Client: The target is DoxX from Priestia, possibly a single domain of it: MKYGEREFTLQLRNRINKIEQELRDVTMKLEQIYTPLFQKQNLDLFVKFEVTNGDHFDEGYESVVIIFINDDIEGDMLDFYNVVVWKCSRTFLGIPLSKKIFGSKVIGELVGESLSDIKVELETHLDDFLELPD

The starting nanobody is: DVQLVESGGGLVQPGGSLRLSCAASGFTSSITAMGWFRQAPGKEREFIGAIYVSGEFTFYAVSEKGRFTISRDNSKNTLYLQMNSLRPEDTAVYYCAAGPGRRRGDGLYDYWGQGTLVTVSS

A model of the two together, with the target as the first chain:
Amino acid sequence: MKYGEREFTLQLRNRINKIEQELRDVTMKLEQIYTPLFQKQNLDLFVKFEVTNGDHFDEGYESVVIIFINDDIEGDMLDFYNVVVWKCSRTFLGIPLSKKIFGSKVIGELVGESLSDIKVELETHLDDFLELPD
Amino acid sequence: DVQLVESGGGLVQPGGSLRLSCAASGFTSSITAMGWFRQAPGKEREFIGAIYVSGEFTFYAVSEKGRFTISRDNSKNTLYLQMNSLRPEDTAVYYCAAGPGRRRGDGLYDYWGQGTLVTVSS
């Protein structure tokens, strides 16, 4: 769901904060539960919730869930999976920009799925990975 | 198109340090991850570490933790690998890679550099 600068309210900030805190907790629990299962297959698992420095409404702010899977034996990176939660970027006429230009504006985008849907997505991804043949 | 060029390899004595660079050009908004890999003679390619480019979040292979550091200069679109306390077993061709990452089954790394040789020997 997209938000323009007029919609950068305290209510939106509080909503974003709540989603971010809950996903931080979800990723921590998933990492704890799944790490031993991946270790049995000689795989390193990281499930992290990461945020950039700065304000939620600054251009360049991003919060993201990252799943990272590495093969201990062969040393290959097997997975780098990401779900963007909240991201502010500069656009011009709906086209993303890396620099401020006249007429451009900041747009925030919040992940469309519910917290329960995101949790199921992450669990499904991890379960499917454990069931894949090497 | 996306191009990755590594530099900074060379001959170094054990215990020494090197900083490798990976100059990136032609990046699209779909590129979310960059990483370092290496391949020693007669061995399989080995993952060193990766970075999530928009947040500078870094992840390392467990075996490499503590000696190697990945960083990125956003203004130059350049990825770095700082290698310290080098050992003869670190001798390899070092590769930079970049890709979209994925959400449900997409490709991981679409682009690779040509590599830069690091030789650790007395």
């Amino acid at each position: 769901m997209k938000y323009g600068e007029r919609e950068f309210t305290l209510q939106l900030r509080n909503r974003i904060n709540k989603i971010e805190q809950e996903l931080r907790d979800v990723t921590m629990k998933l990492e704890q539960i799944y790490t031993p299962l991946f270790q049995k297959q000689n795989l390193d698992l990281f499930v992290k919730f990461e945020v950039t420095n700065g304000d939620h409404f600054d251009e360049g702010y991003e919060s993201v869930v990252i799943i990272f899977i590495n093969d201990d034996i062969e040393g290959d990176m097997l997975d780098f999976y990401n779900v963007v939660v909240w991201k502010c970027s500069r656009t011009f006429l709906g086209i993303p920009l890396s620099k401020k230009i006249f007429g451009s504006k900041v747009i925030g985008e919040l992940v469309g799925e519910s917290l329960s849907d995101i949790k199921v997505e992450l669990e499904t991804h991890l379960d499917d990975f454990l069931e894949l043949p090497d | 198109d996306v191009q990755l060029v590594e530099s900074g390899g060379g001959l170094v004595q054990p215990g020494g340090s090197l900083r490798l660079s990976c100059a990136a050009s032609g990046f699209t908004s779909s590129i979310t991850a960059m990483g370092w890999f290496r391949q020693a003679p007669g061995k399989e390619r080995e993952f060193i570490g990766a970075i999530y480019v928009s947040g500078e979040f870094t992840f390392y292979a467990v075996s490499e933790k503590g000696r190697f550091t990945i960083s990125r200069d956003n203004s130059k679109n350049t990825l770095y690998l700082q290698m310290n306390s080098l050992r003869p077993e670190d001798t390899a061709v070092y590769y930079c890679a970049a890709g979209p990452g994925r959400r449900r089954g997409d490709g991981l790394y679409d682009y690779w550099g040509q590599g830069t040789l690091v030789t650790v020997s007395s």

How does it sit?

Consultant: Every structure and binding outcome here is computed rather than measured. With each chain numbered sequentially, the binder's CDR2 residues Tyr52, Phe57 and Phe59 cover strands bearing target Val64, Ile66, Phe68 and Phe80. Framework Phe47 and CDR3 Tyr109 meet target Met77 in a loop, while CDR3 Arg102 pairs its backbone with target Phe80 and Asn82.

Client: The first trial is F57K/R102Y. Binder Phe57 touches target Glu50, Val51 and Val64, and binder Arg102 has a salt bridge to target Asp79. Is the pair tolerated without loss of affinity?

Consultant: No, predicted affinity falls sharply, and no reliable placement emerges. Losing both a hydrophobic contact and a charge pair may be responsible.

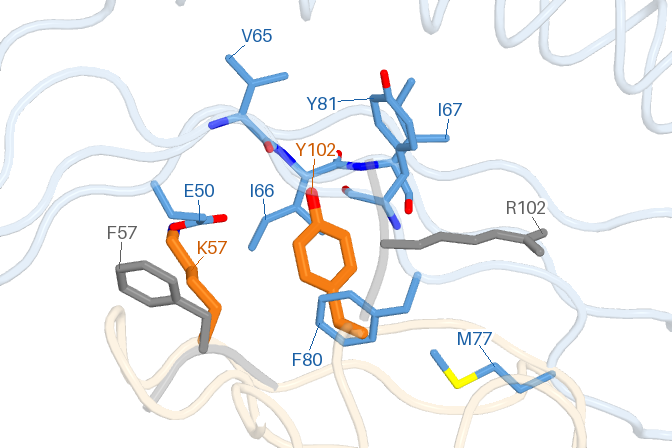
F57K/R102Y overlaid on the earlier pose, with old side chains gray, new ones orange, and target residues including Glu50, Phe80 and Tyr81 blue. In every panel, a dashed line is a polar contact in that particular model; the text follows the consensus of the predictions, so the two can differ.

Client: Binder Tyr52 hydrogen-bonds to target Glu62, and binder Arg103 forms salt bridges with target Glu113 and Glu121. Is binding lower or higher after Y52F/R103F?

Consultant: Much lower, as modelled, with the orientation unresolved. Phenylalanine can make neither polar interaction, though either replacement could be to blame.

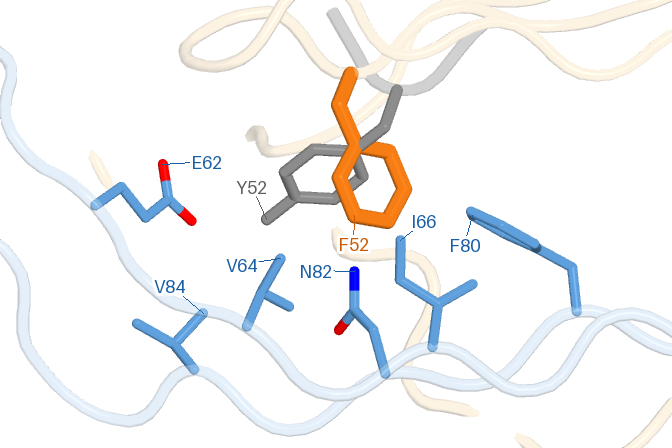
Y52F among target Glu62, Val64, Ile66 and Asn82.

Client: Does Y52N/F57K, replacing both binder rings that meet target Val64, improve recognition?

Consultant: No, predicted recognition worsens greatly. The binder finds no clear seat, perhaps because these polar side chains cover the hydrophobic strands poorly.

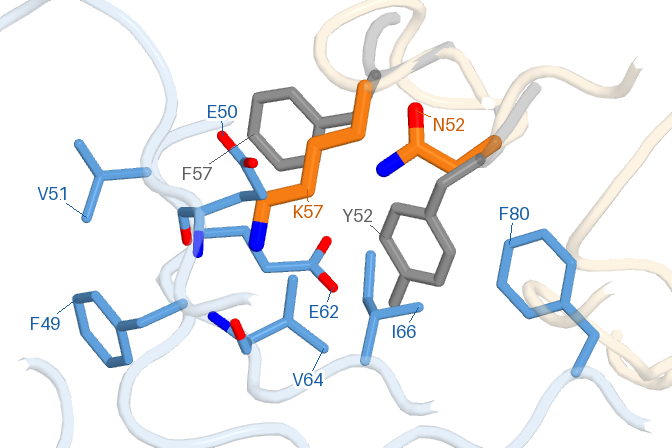
Y52N/F57K overlaid on the earlier pose, near target Glu50, Glu62 and Val64.

Client: Binder Ser54 hydrogen-bonds to target Glu62, and CDR3 Pro100 grazes target Asn82. Briefly, S54K/P100L and binding?

Consultant: The pair is predicted to impair it. The new contacts are uncertain, so the cause is too, although removing proline could loosen CDR3.

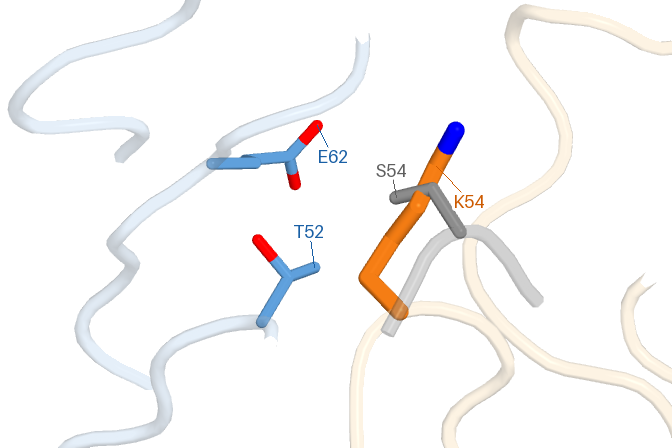
S54K beside target Thr52 and Glu62.

Client: F57K/R102Y/R104G revisits the positions facing target Glu50 and Asp79, adding binder Arg104, which has no lasting target contact. Is it tolerated?

Consultant: No, computed affinity drops steeply, again without a dependable arrangement. Adding glycine does not rescue the other two replacements.

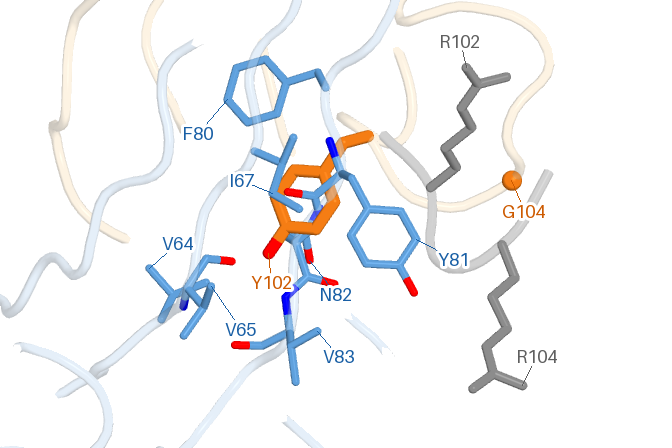
R102Y/R104G overlaid on the earlier pose, near target Phe80, Tyr81 and Asn82.

Client: Besides its salt bridges, binder Arg103 lies against target Tyr81 and Val83. Is binding lower or higher after R103Y alone?

Consultant: Lower in the prediction, with no settled geometry. A flexible, positive side chain probably suits this acidic neighborhood better than a neutral ring.

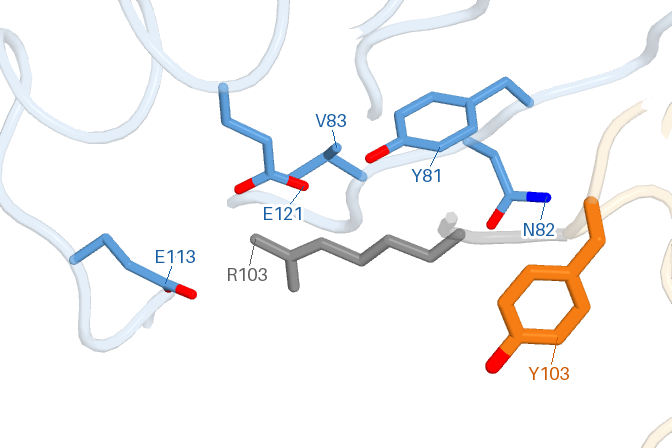
R103Y overlaid on the earlier pose, near target Tyr81, Glu113 and Glu121.

Client: Ala33 in CDR1 touches target Phe80. Does A33I improve recognition?

Consultant: Yes, predicted recognition improves, and this becomes the incumbent. Ile33 still meets target Phe80, and its larger hydrocarbon chain plausibly fills the space better. The gain comes even though binder Arg102 loses its salt bridge to target Asp79.

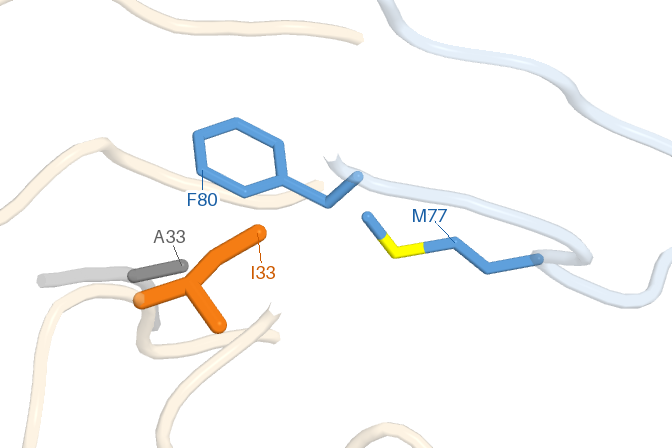
A33I beside target Met77 and Phe80.

Client: In this incumbent, binder Tyr52 still bonds to target Glu62, while binder Arg102 contacts target Tyr81, Asn82 and Glu121. What does Y52H/R102L do to binding?

Consultant: It is predicted to impair it severely, leaving no trustworthy placement. Leucine cannot reproduce arginine's polar side-chain contacts, but the smaller ring at 52 may also contribute.

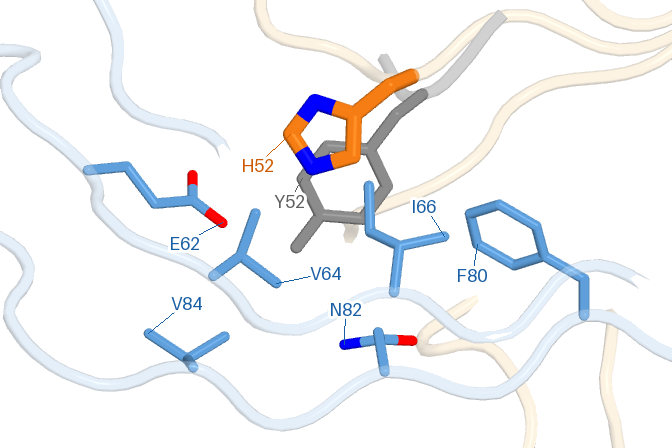
Y52H among target Glu62, Ile66, Phe80 and Asn82.

Client: Binder Tyr52 meets target Glu62, binder Phe57 meets target Glu50 and Val51, and binder Phe59 covers target Ile66, Phe68 and Phe80. Is Y52F/F57Y/F59I tolerated?

Consultant: No, expected affinity falls a long way, and the contacts cannot be assigned. Each replacement looks mild, but together they may reshape too much of CDR2.

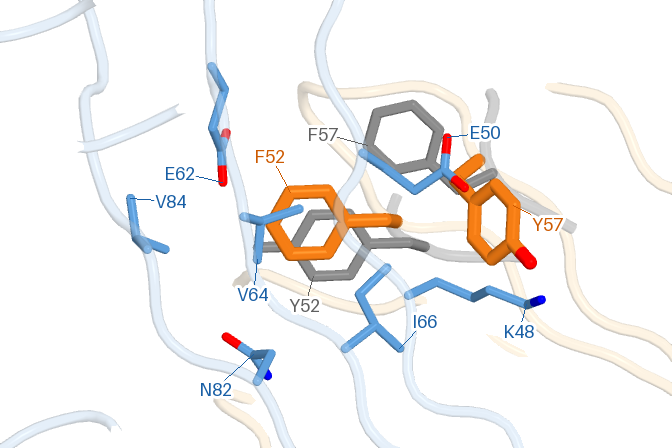
Y52F/F57Y near target Lys48, Glu50, Glu62 and Val64.

Client: Beside binder Tyr52, Ser54 now skims target Glu62 and Lys87, while binder Arg104 reaches target His125 and Asp128. Is binding lower or higher after Y52H/S54A/R104N?

Consultant: Lower, by prediction. His52 keeps the hydrogen bond to target Glu62, which Ala54 also touches, and Asn104 only brushes target Asn82. Losing tyrosine's broad packing or the salt bridge to target Asp128 could explain the decline.

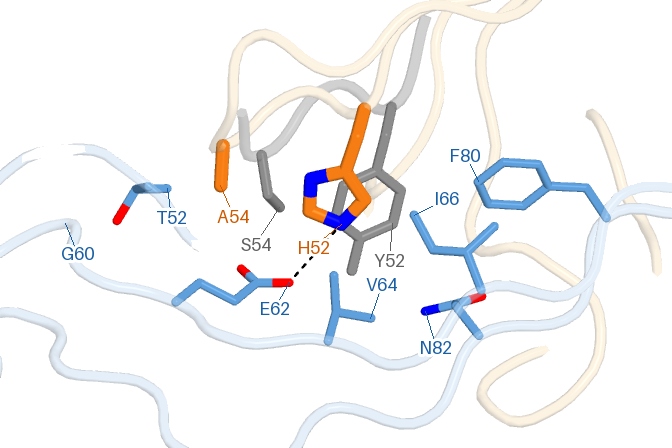
Y52H/S54A near target Thr52, Glu62 and Val64.

Client: Binder Phe59 covers target Ile66, Phe68 and Phe80, and binder Tyr109 rests on target Met77. Does F59L/Y109L improve recognition?

Consultant: Yes, modelled recognition improves, and both replacements join the incumbent. Leu59 meets target Phe46 and Phe68, Leu109 stays on target Met77, and binder Thr32 gains a hydrogen bond to target Asn82. The leucines may let the binder settle differently, though neither can be credited alone.

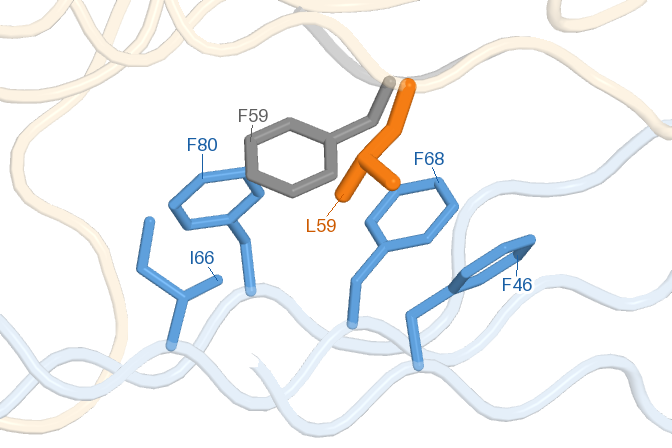
F59L among target Phe46, Ile66, Phe68 and Phe80.

Client: Binder Ser54 bonds to target Glu62, binder Phe57 now touches target Lys48, Glu50 and Ile66, and binder Arg103 pairs with target Glu113 and Glu121. Briefly, S54R/F57L/R103I and binding?

Consultant: Predicted binding suffers. Leu57 keeps the same partners, and Arg54 forms a salt bridge with target Glu62 but approaches the positive target Lys87. Ile103 only grazes target Tyr81 and Asn82. Repulsion at 54 and lost charge at 103 are both plausible costs.

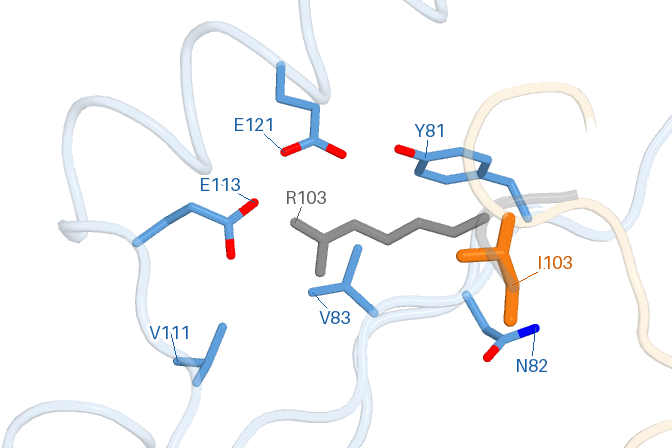
R103I near target Tyr81, Val83, Glu113 and Glu121.

Client: Binder Gly55 lightly touches target Thr52, binder Leu59 sits on target Phe46 and Phe68, and binder Arg104 skims target Asn82 and Val84. Is G55V/L59F/R104Q tolerated?

Consultant: Yes, and predicted affinity even improves, making this the incumbent. Val55 nestles against target Glu50, Val51 and Val64, the restored Phe59 adds target Ile66, and Gln104 hardly reaches target Tyr81. Fuller coverage of the strands seems the likely benefit, but no replacement is isolated.

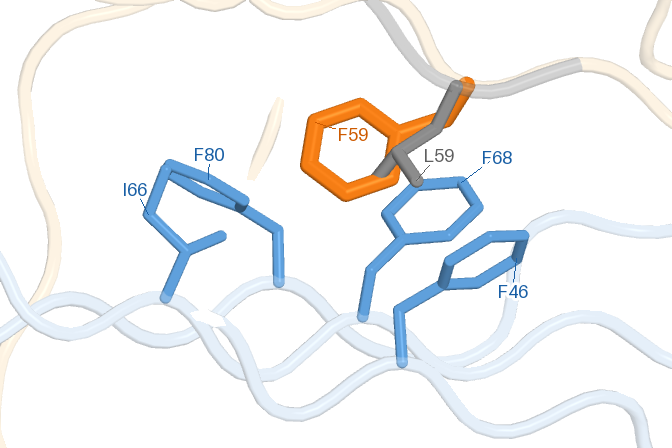
L59F among target Phe46, Ile66, Phe68 and Phe80.

Client: Binder Tyr52 now hydrogen-bonds to target Glu62 and Asn82, binder Ser54 bonds to target Thr52 and Glu62, and binder Gln104 grazes target Tyr81. Is binding lower or higher after Y52D/S54G/Q104L?

Consultant: Neither; it is computed to be essentially the same, so the incumbent stays. Asp52 retains target Ile66, Phe80 and Asn82 but sits near the like-charged Glu62. Gly54 makes little contact, and Leu104 nothing steady. The contacts do not explain this tolerance well.

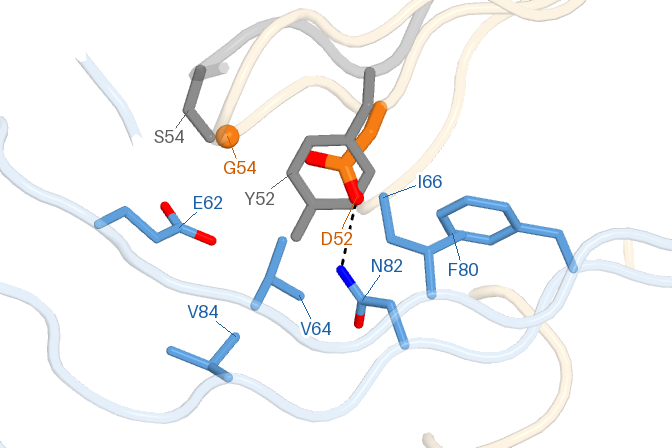
Y52D/S54G near target Glu62, Ile66, Phe80 and Asn82.

Client: Binder Arg103 still pairs with target Glu113 and Glu121, and CDR3 Leu108 leans on target Phe80. Does R103K/L108K improve recognition?

Consultant: No, predicted recognition is about unchanged, and neither is kept. Lys103 touches target Tyr81 without the salt bridges, and Lys108 has no stable partner. Those particular contacts seem dispensable here, although positive charge at 103 may still help.

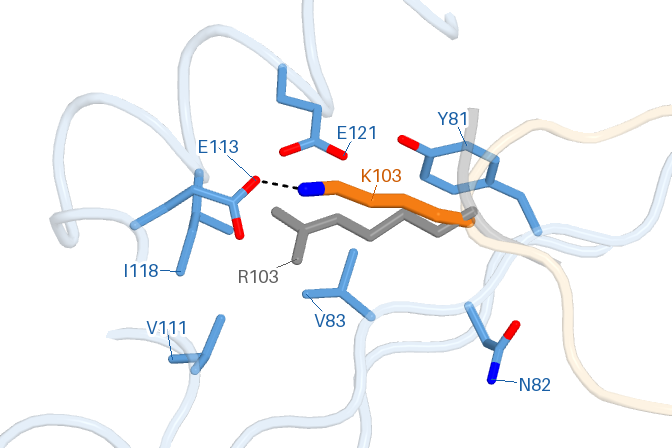
R103K near target Tyr81, Glu113 and Glu121.

Client: Binder Leu109 rests on target Met77. What does L109F do to binding?

Consultant: It has essentially no predicted effect, so leucine stays. Phe109 only brushes target Met77. Elsewhere, binder Tyr60 gains a hydrogen bond to target Asn70 and binder Phe47 loses one to target Gly75, so gains and losses may cancel.

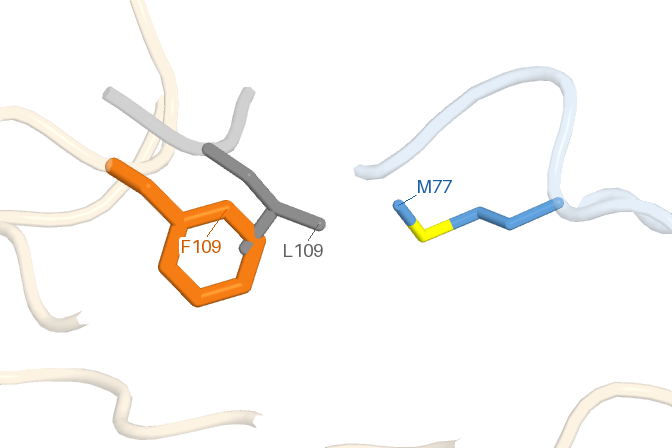
L109F beside target Met77.

Client: CDR1 Thr32 skims target Phe80 and Asn82, binder Arg102 makes backbone bonds to that Asn82, and binder Leu109 meets target Met77. Is T32G/R102H/L109T tolerated?

Consultant: No, a large loss of affinity is predicted. Gly32 and Thr109 have no persistent partners, and His102 scarcely reaches target Phe80 and Asn82. Neighboring CDR3 glycines gain backbone bonds, but these apparently cannot offset the lost contacts.

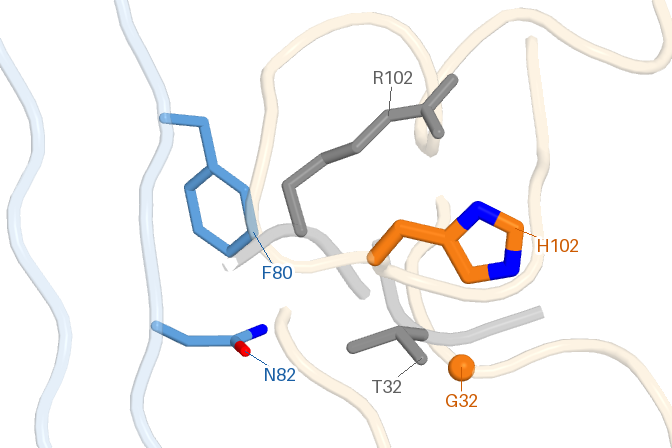
T32G/R102H near target Phe80 and Asn82.

Client: Binder Phe59 covers target Phe46, Ile66 and Phe68, with binder Leu109 still on target Met77. Is binding lower or higher after F59N/L109W?

Consultant: Higher, as modelled, and this becomes the incumbent. Asn59 touches target Phe68 and hydrogen-bonds to target Asn70, Trp109 lies against target Met77, and binder Phe57 now reaches target Phe68. The new polar bond, a broad ring against methionine, or both may account for the gain.

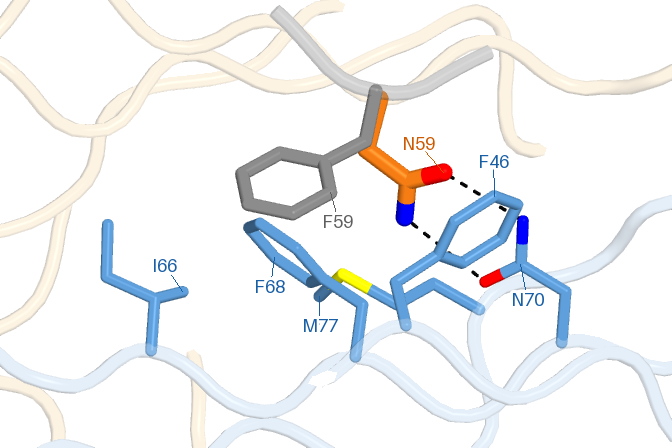
F59N among target Phe46, Phe68, Asn70 and Met77.

Client: Which design is best overall?

Consultant: The current incumbent, carrying A33I/G55V/F59N/R104Q/Y109W, is predicted to bind far better than the start. Its sequence is: DVQLVESGGGLVQPGGSLRLSCAASGFTSSITIMGWFRQAPGKEREFIGAIYVSVEFTNYAVSEKGRFTISRDNSKNTLYLQMNSLRPEDTAVYYCAAGPGRRQGDGLWDYWGQGTLVTVSS

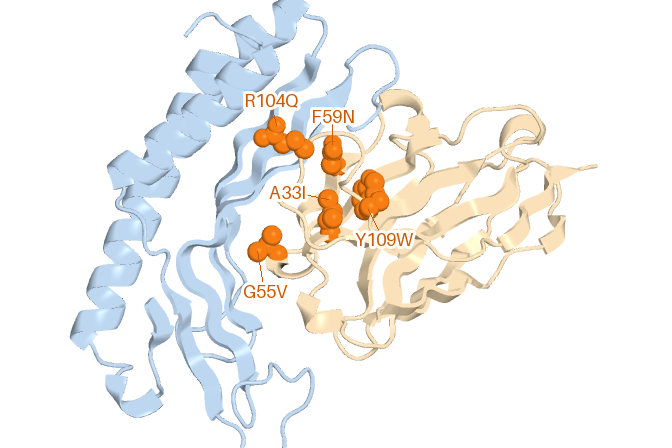
The whole final complex, with the target pale blue, the binder pale orange and side chains that differ from the start as orange spheres.

Client: What does this target want from a binder?

Consultant: The predictions favor hydrophobic cover over its strands, with polar partners around them. The clearest case is binder Ile33 against target Phe80, the only improvement made by a lone replacement. Favored combinations also put binder Val55 against target Val64, keep binder Phe57 on the strands, and offer target Met77 both binder Phe47 and a sizeable hydrophobic residue at 109. Binder position 59 can use leucine or phenylalanine for packing, or asparagine to reach target Asn70.

They also favor keeping binder Arg102 beside target Asn82, since every variant replacing it fares far worse, though always with other replacements present. Binder position 103 does best with a positive side chain. Binder Tyr52 and Ser54 suit target Glu62, although one combination replaces both at little predicted cost.

The changes they disfavor in the binder are neutral hydrophobic or aromatic residues at 103 and, on evidence from combinations only, lysine at 57, phenylalanine or histidine at 52, and long positive side chains at 54.